The target is a DUF4180 domain-containing protein from Alphaproteobacteria. Its binding site is mostly helical, with a nonpolar patch bordered by charged and polar side chains. The binder is a 65-residue minibinder.

Target sequence: MIVYNLHGERVAEVGERGAPLDSERDAVELIAEAISSDARFVAIPAERLSQDFFRLSTKKAGEFIQKFVNYRLRLAILGDISTHVQSSEPLAAFVAESNRGKSIWFVRDSHELHARLAPPALASAD

Starting binder: MERYEKVIRLILDEFKDDPDFLEAAAKWGAILLYLWSRDYEDADKVQELFESIVKEILEEGEKKQ

In silico complex, binder last:
């Protein structure tokens, strides 16, 4: 877990290598580590989550994400999840609603995450 | 409200035949309220909408049995 400050936000970014993170216990451990580092925004590479995570009926996403809700932490999932989104209307709806706000984000990579954290004037280039 | 209702129904339909539907619904209710807390000034209305949809799904399940 790498901790950094960007645009007034202290972010704890999870490494790309390791065992799958898809349980309630995994979420609690990440949250505890982030809080101990004074971070309230956790960024997780999508490849650290099981494929089952993105099927809502498996209950993995619900159990995992609820912990971030309970501790009132911000969460970002980094990676290309387009195949999951294209095959699941409820996931697509959840991802779209998440990305409309500031609490839970689904972005392609850390570059997009950092761009979203930037002030609006810096984020307008195309 | 129509956008919120559509999202709620899409997500809850994933669990409508699950024996632990109410547990799943409670988790997703908390998640959705957290997402929408900054976009929606009247969280009570969203909560009431969510609960009415949960009740509707449970009633439909009873009719199928």
């Amino acid at each position: 877990m790498i901790v950094y400050n960007l645009h007034g936000e202290r972010v704890a970014e999870v490494g790309e290598r390791g065992a799958p993170l898809d349980s309630e216990r995994d979420a609690v451990e990440l949250i505890a580590e982030a809080i101990s580092s004074d971070a309230r925004f956790v960024a997780i590479p999508a490849e650290r989550l099981s494929q089952d995570f993105f099927r809502l009926s498996t209950k993995k996403a619900g159990e995992f994400i609820q912990k971030f809700v309970n501790y009132r932490l911000r969460l970002a999932i980094l990676g290309d999840i387009s195949t999951h989104v294209q095959s699941s209307e409820p996931l697509a709806a959840f991802v779209a609603e998440s990305n409309r706000g500031k609490s839970i984000w689904f972005v392609r990579d850390s570059h997009e995450l950092h761009a979203r954290l930037a002030p609006p004037a810096l984020a307008s280039a195309d | 409200m129509e956008r919120y209702e559509k999202v709620i129904r899409l997500i809850l339909d994933e669990f409508k035949d699950d024996p632990d539907f109410l547990e799943a619904a409670a988790k997703w209710g908390a998640i959705l309220l957290y997402l929408w807390s900054r976009d929606y000034e009247d969280a009570d209305k969203v909560q009431e909408l969510f609960e009415s949809i949960v009740k509707e799904i449970l009633e439909e399940g009873e009719k199928k049995q």

On the target, Leu56, Gly62, Ile65, Val69 and Phe94 formed the patch, with Lys59, Gln66 and Glu97 around it. The binder's second helix laid Trp28, Ile31, Tyr34 and Leu35 across this surface, its first helix ran past the target's Pro90, and the loop between them faced Lys59.

All structures and outcomes here were computed, not measured, with each effect judged by comparing predicted interfaces. Every mutant carried three swaps in the binder and was compared with the baseline, the best design up to that point. Because swaps came together, explanations are inferences.

## Mutant 1

Changing Arg3 to Lys, Phe15 to Asp and Ile31 to Ala was predicted to be severely damaging. The complex could not be modelled reliably, so only the old contacts offer clues. Arg3 had formed a salt bridge with the target's Glu97, Phe15 had covered its Leu56, Ser57 and Lys59, and Ile31 had filled the middle of the patch. Stripping away so much nonpolar surface was a plausible cause.

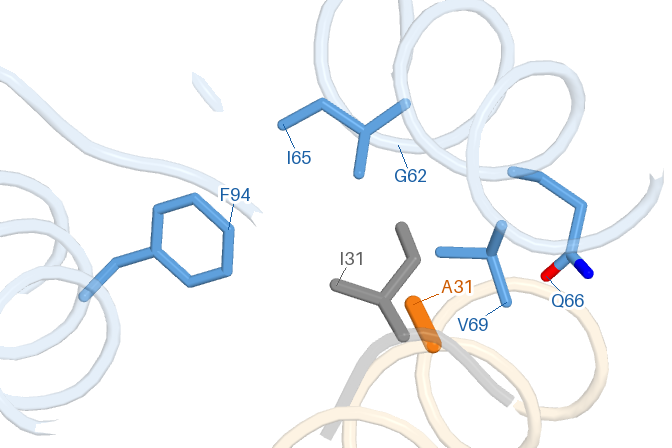
Ile31 to Ala beside target Gly62, Ile65, Gln66, Val69 and Phe94, with the old side chain gray, the new one orange and target residues blue. Throughout, dashed lines are the polar contacts of just the one model drawn; some don't hold up in repeat predictions, and the text doesn't count them.

## Mutant 2

Glu14 to Gln, Ile31 to Leu and Tyr34 to Asp also proved heavily damaging in the prediction. Gln14 added contact with the target's Ser57, but Leu31 no longer reached its Val69 or Phe94. Asp34 hydrogen-bonded to the target's Gln66 while giving up the tyrosine's contacts with Arg72, Leu73, Ser103 and Ile104. A short acid probably suited this partly nonpolar edge poorly.

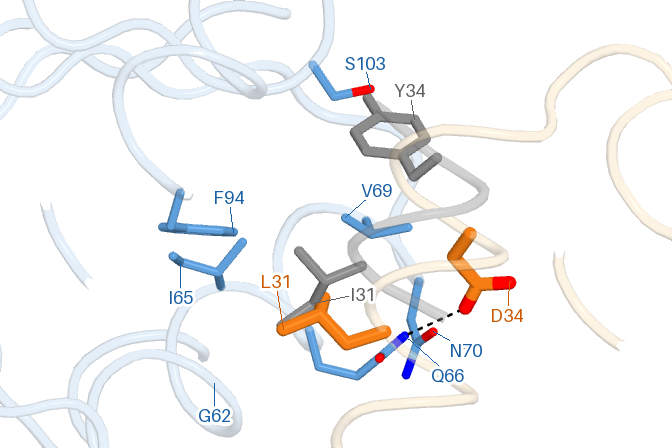
Ile31 to Leu and Tyr34 to Asp near target Ile65, Gln66, Val69, Phe94 and Ser103.

## Mutant 3

The mutant with Leu10 to Phe, Asp20 to Leu and Leu35 to Tyr was predicted to be very damaging. Leu20 could not keep the loop's salt bridge to the target's Lys59. Tyr35 left the target's Phe94, Glu97 and Ser98 for Ile65, Val69 and Ser103, apparently crowding the binder's Tyr34. The binder's Trp36 also lost its hydrogen bond to Glu97, and Phe10's added reach to the target's Ala93 did not compensate.

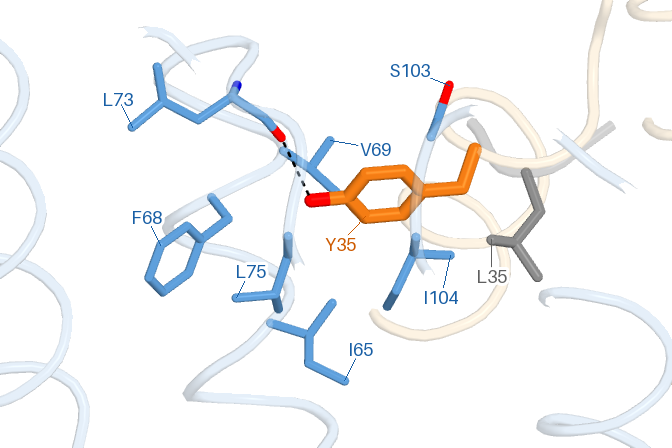
Leu35 to Tyr among target Ile65, Val69, Leu73, Ser103 and Ile104.

## Mutant 4

Swapping Glu41 to Leu, Glu48 to Lys and Gly61 to Arg was predicted to be damaging. None of these binder positions had held a steady contact, yet the pose shifted. Leu41, in a loop, now met the target's Glu97, which the binder's Arg3 and Val7 lost. The two third-helix swaps stayed clear of the target, so any effect of theirs was presumably indirect.

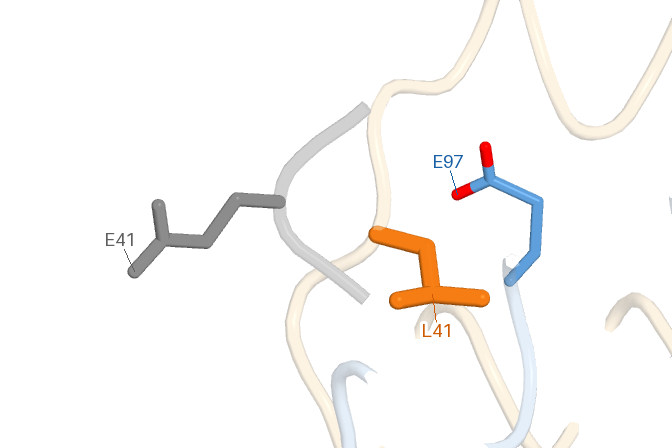
Glu41 to Leu beside target Glu97, with the old binder laid onto the new pose.

## Mutant 5

A damaging result was predicted for Leu10 to Val, Glu14 to Ala and Ile31 to Met. The smaller Val10 and Ala14 both still touched the target's Pro90, though they may have covered it less fully. Met31 retained most of the central patch but missed the target's Val69. Flexible methionine may have filled this spot less snugly than branched isoleucine.

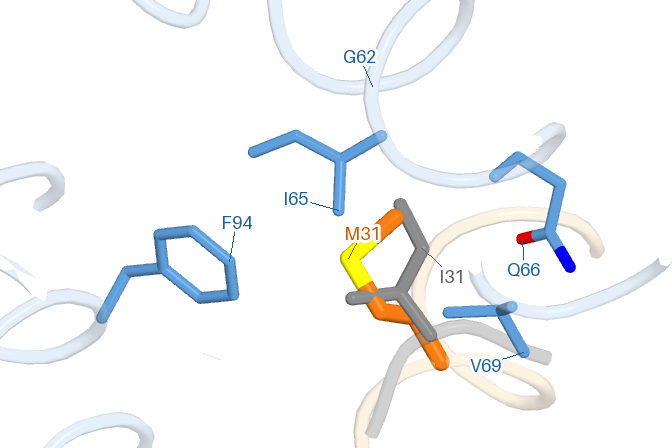
Ile31 to Met against target Gly62, Ile65, Gln66, Val69 and Phe94.

## Mutant 6

Arg9 to Lys, Lys27 to Ile and Leu35 to Thr were predicted to be tolerated, with no appreciable change. Position 9 stayed off the interface. Ile27 traded the target's Glu63 for Gly62 while remaining against Gln66. Thr35 kept the target's Glu97 and Ser98 but released Phe94, which the binder's Leu32 picked up. Position 35 therefore seemed not to need leucine's bulk, although the starting design remained the baseline.

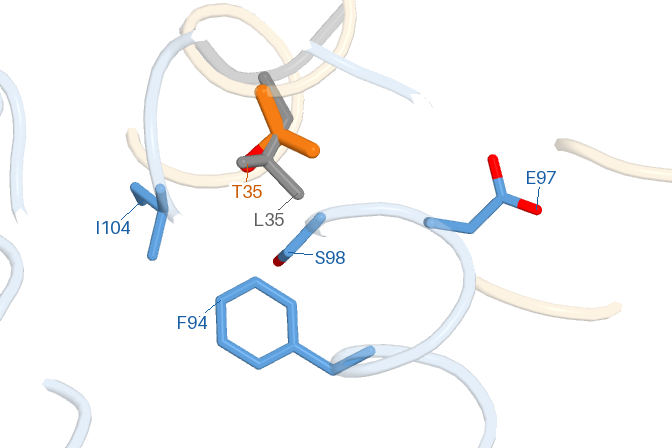
Leu35 to Thr near target Phe94, Glu97, Ser98 and Ile104.

## Mutant 7

Together, Tyr34 to Lys, Leu35 to Val and Arg38 to Asp were predicted to be advantageous, and all three entered the baseline. Lys34 lay against the target's Val69 and Ser103, its long carbon chain perhaps standing in for part of the ring. Val35 touched only the target's Glu97, while the binder's Val7 gained Ala93.

The swapped residues touched less of the target than before, so contacts alone did not explain the gain. Position 38 only grazed the target's Lys102 either way, but turning a positive charge negative there may have helped.

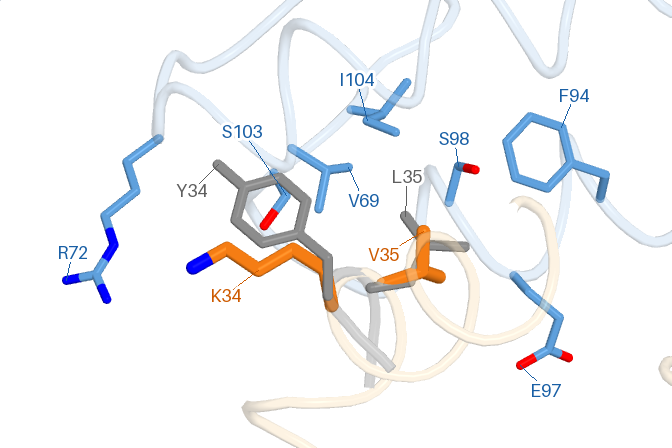
Tyr34 to Lys and Leu35 to Val near target Val69, Phe94, Glu97, Ser103 and Ile104.

## Mutant 8

Leu10 to Gln, Glu14 to Trp and Ile31 to Leu made a severely damaging set in the prediction, leaving no trustworthy pose. Positions 10 and 14 had both rested on the target's Pro90, and position 31 on the central patch. Making one polar, enlarging another and reshaping the third may have unsettled both helices at once.

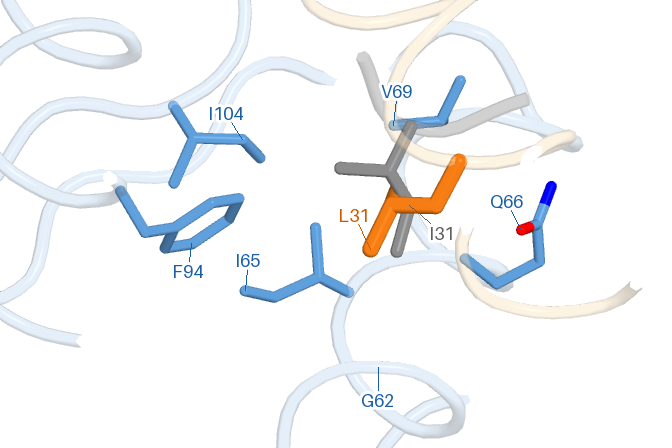
Ile31 to Leu with target Gly62, Ile65, Gln66, Val69, Phe94 and Ile104.

## Mutant 9

The prediction for Ile11 to Tyr, Trp28 to Phe and Asp39 to Arg was strongly damaging. Trp28 had spanned the target's Leu56, Ala61, Gly62 and Phe94, whereas the smaller Phe28 made no lasting contact, probably the main loss. Position 11 moved from the target's Phe94 to Leu56. Arg39 gained a salt bridge to the target's Glu97 but also brought positive charge close to its Arg100.

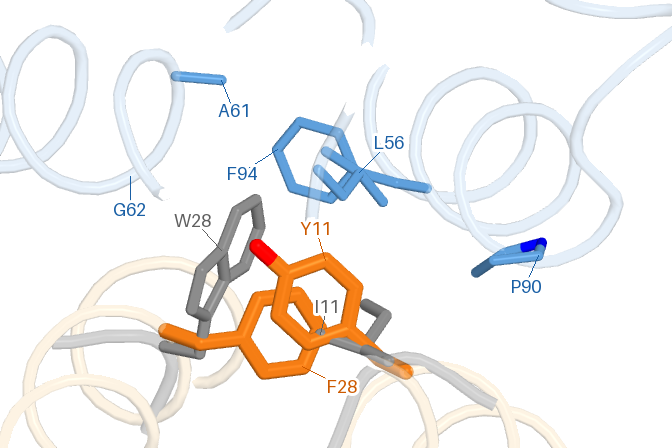
Trp28 to Phe and Ile11 to Tyr around target Leu56, Ala61, Gly62, Pro90 and Phe94.

## Mutant 10

With Val7 to Asn, Phe15 to Leu and Ala30 to Ile, the predicted effect was highly damaging. Asn7 stayed on the target's Ala93 and exchanged packing against Glu97 for a hydrogen bond. Leu15 only brushed the target's Leu56, Ser57 and Lys59, suggesting that the broad ring had mattered. Ile30, despite its size, made only glancing contact around the target's Val69.

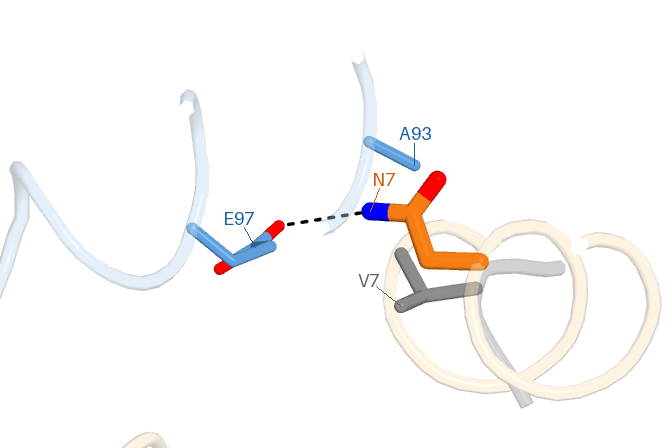
Val7 to Asn beside target Ala93 and Glu97.

## Mutant 11

Changing Asp18 to Gln, Asp20 to Pro and Asp38 to Gln was predicted to be severely damaging. Both loop aspartates had formed salt bridges with the target's Lys59, and neither replacement held a contact. Gln38 lost the faint contact with the target's Lys102. The result pointed to the value of acids facing these lysines, though proline may also have altered the loop.

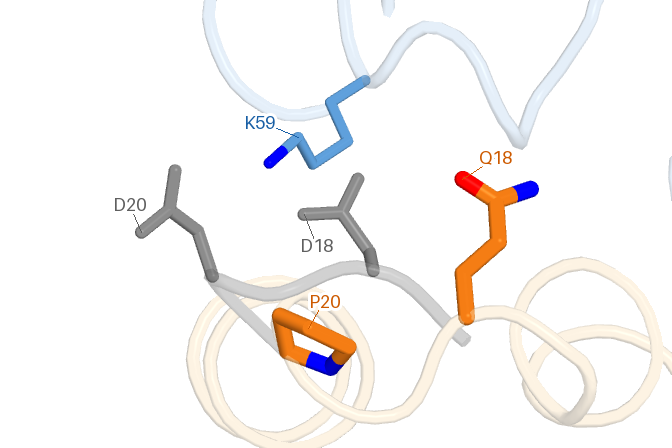
Asp18 to Gln and Asp20 to Pro near target Lys59.

## Mutant 12

Ile11 to Tyr, Glu14 to Ile and Ile31 to Tyr came out as heavily damaging in the prediction. Tyr11 and Ile14 both gained the target's Leu56, but Tyr31 left its Gly62 and Gln66 and reached Val69. The binder's Leu10, Lys34 and Val35 lost contacts too, as though the added bulk had propped the helices away from the surface.

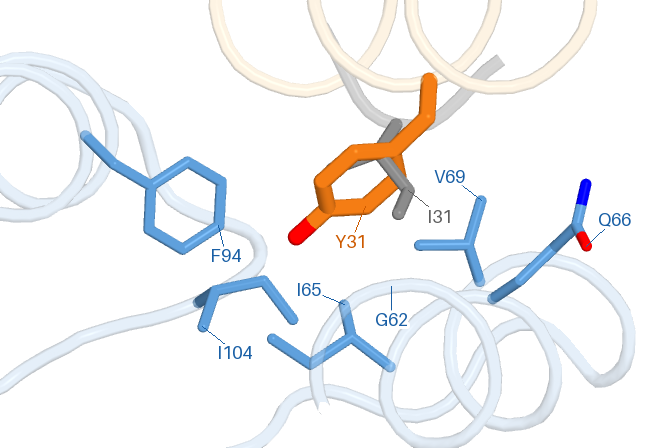
Ile31 to Tyr among target Gly62, Ile65, Gln66, Val69 and Phe94.

## Mutant 13

The combination of Glu23 to Lys, Lys27 to Thr and Ala30 to Val was predicted to be advantageous and was carried into the baseline. Thr27 gave up the target's Glu63, settled against Gly62 and hydrogen-bonded to Gln66. Val30 made firm contact with the target's Val69, which alanine had only skimmed. Both compact, branched side chains seemed to fit this close approach. Position 23 had no steady contact before or after.

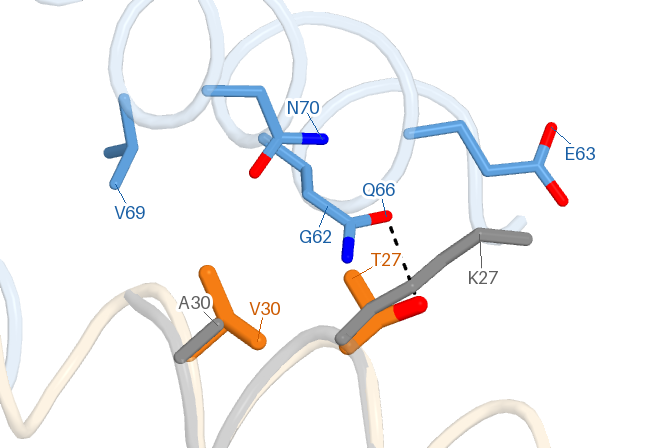
Lys27 to Thr and Ala30 to Val along target Gly62, Glu63, Gln66 and Val69.

## Mutant 14

Val30 to Gln, Trp36 to Phe and Ser37 to Thr were predicted to be very damaging. Gln30 abandoned the target's Val69 and hydrogen-bonded to Gln66, which lost its bond to the binder's Thr27. Phe36 still touched the target's Glu97 but lacked the ring NH that had donated a hydrogen bond. Either loss could have mattered, while position 37 remained outside the interface.

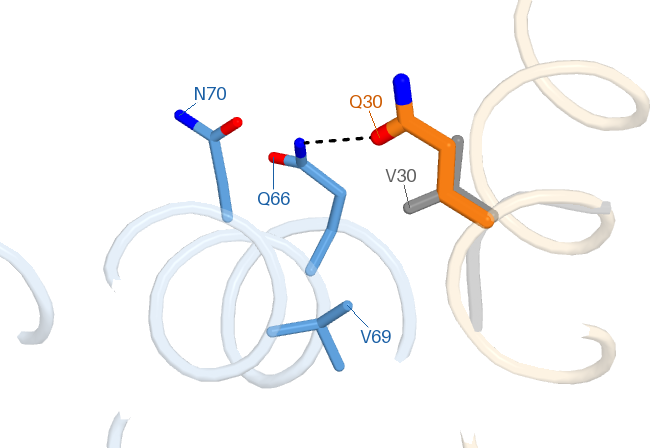
Val30 to Gln near target Gln66, Val69 and Asn70.

## Mutant 15

Asp20 to Glu, Ala24 to Met and Thr27 to Ile were tolerated in the prediction, with essentially no net effect, and were not adopted. Glu20 preserved the salt bridge to the target's Lys59 but approached the like-charged Glu63. Ile27 kept threonine's packing without its hydrogen bond. New contacts, from Met24 to the target's Lys59 and from the binder's Lys23 to Glu63, may have offset these costs.

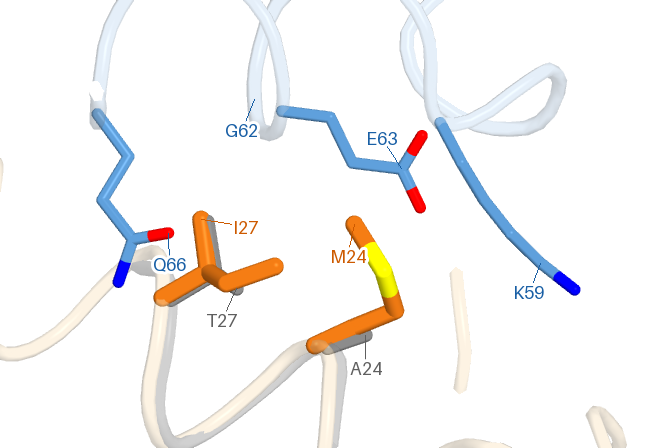
Thr27 to Ile and Ala24 to Met near target Lys59, Gly62, Glu63 and Gln66.

## Mutant 16

Swapping Leu10 to Ile, Glu14 to Tyr and Thr27 to Val was predicted to be damaging. Ile10 added the target's Ala93, and Tyr14 reached its Leu56 and hydrogen-bonded to the Ser57 backbone. However, the binder's Phe15 lost Ser57, and Val27 could not hydrogen-bond to the target's Gln66. Ile27 had been tolerated without that bond, so the contacts gave no clear explanation.

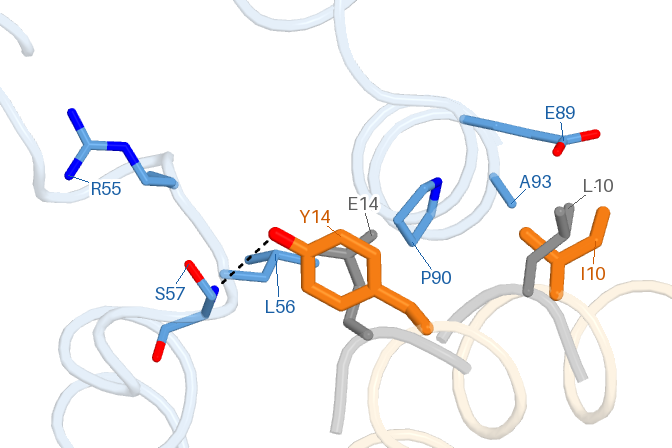
Glu14 to Tyr and Leu10 to Ile near target Leu56, Ser57, Glu89, Pro90 and Ala93.

## Mutant 17

For Leu10 to Tyr, Asp20 to Trp and Trp36 to Asn, the predicted outcome was severely damaging, and no dependable pose emerged. The old residues had supplied packing against the target's Glu89 and Pro90, a salt bridge to Lys59 and a hydrogen bond to Glu97. Disturbing these separate anchors together probably left too little to orient the binder.

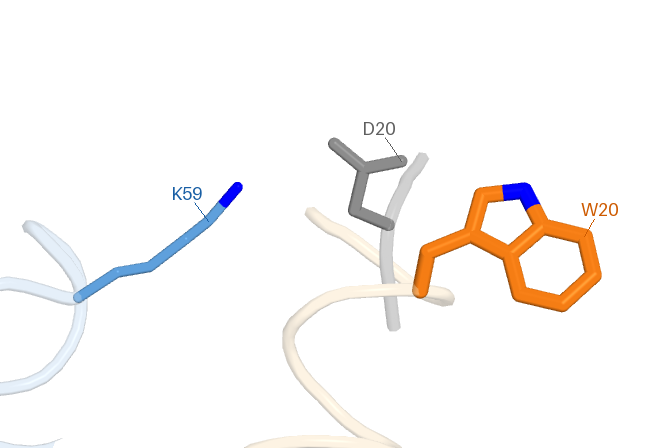
Asp20 to Trp beside target Lys59, with the mutant laid onto the baseline's pose.

## Mutant 18

Arg3 to Met, Val30 to Thr and Ile31 to Phe were predicted to be strongly damaging. Uncharged Met3 lost the salt bridge to the target's Glu97, and the more polar Thr30 lost Val69. Phe31 turned from the target's Gly62 and Gln66 toward Ser98 and Ile104, while the binder's Lys34 came away from Val69 and Ser103. Again, a ring seemed a poor fit at position 31.

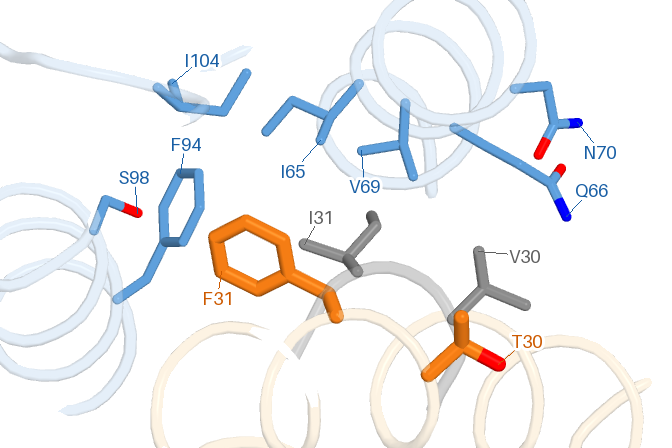
Ile31 to Phe and Val30 to Thr near target Ile65, Gln66, Val69, Phe94, Ser98 and Ile104.

## The final design

Mutant 13 was the best design overall, with a confidently modelled interface that was predicted to improve on the start. It combined Tyr34 to Lys, Leu35 to Val and Arg38 to Asp with Glu23 to Lys, Lys27 to Thr and Ala30 to Val.

Final binder: MERYEKVIRLILDEFKDDPDFLKAAATWGVILLKVWSDDYEDADKVQELFESIVKEILEEGEKKQ

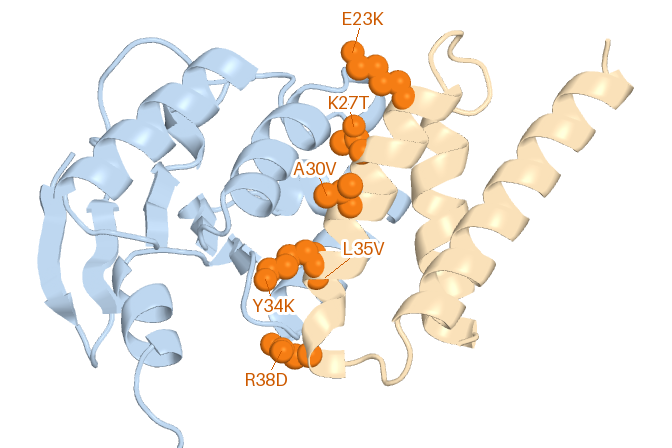
The final complex, with the target pale blue, the binder pale orange and side chains that differ from the start as orange spheres.

## What the target wants

The predictions favored a closely fitted nonpolar core: binder Trp28 over the target's Leu56, Gly62 and Phe94, Ile31 against Ile65 and Phe94, and Phe15 by Leu56 and Ser57. Every mutant that replaced one of these, or Leu10 or Glu14 at the target's Pro90, fared worse, although no swap was tested alone.

Around that core, they favored compact side chains on the binder's second helix: Thr27 at the target's Gln66, Val30 at Val69, and valine or threonine at 35, with lysine preferred to aspartate at 34. At the rim, they favored acids at binder positions 18 and 20 for the target's Lys59, and Arg3 and Trp36 for its Glu97.

The predictions argued against rings at binder positions 31 and 35, polar residues at 30, smaller side chains at 15 and 28, and removing the loop's negative charge. Extra contacts at the edges were seldom a gain when established ones were lost.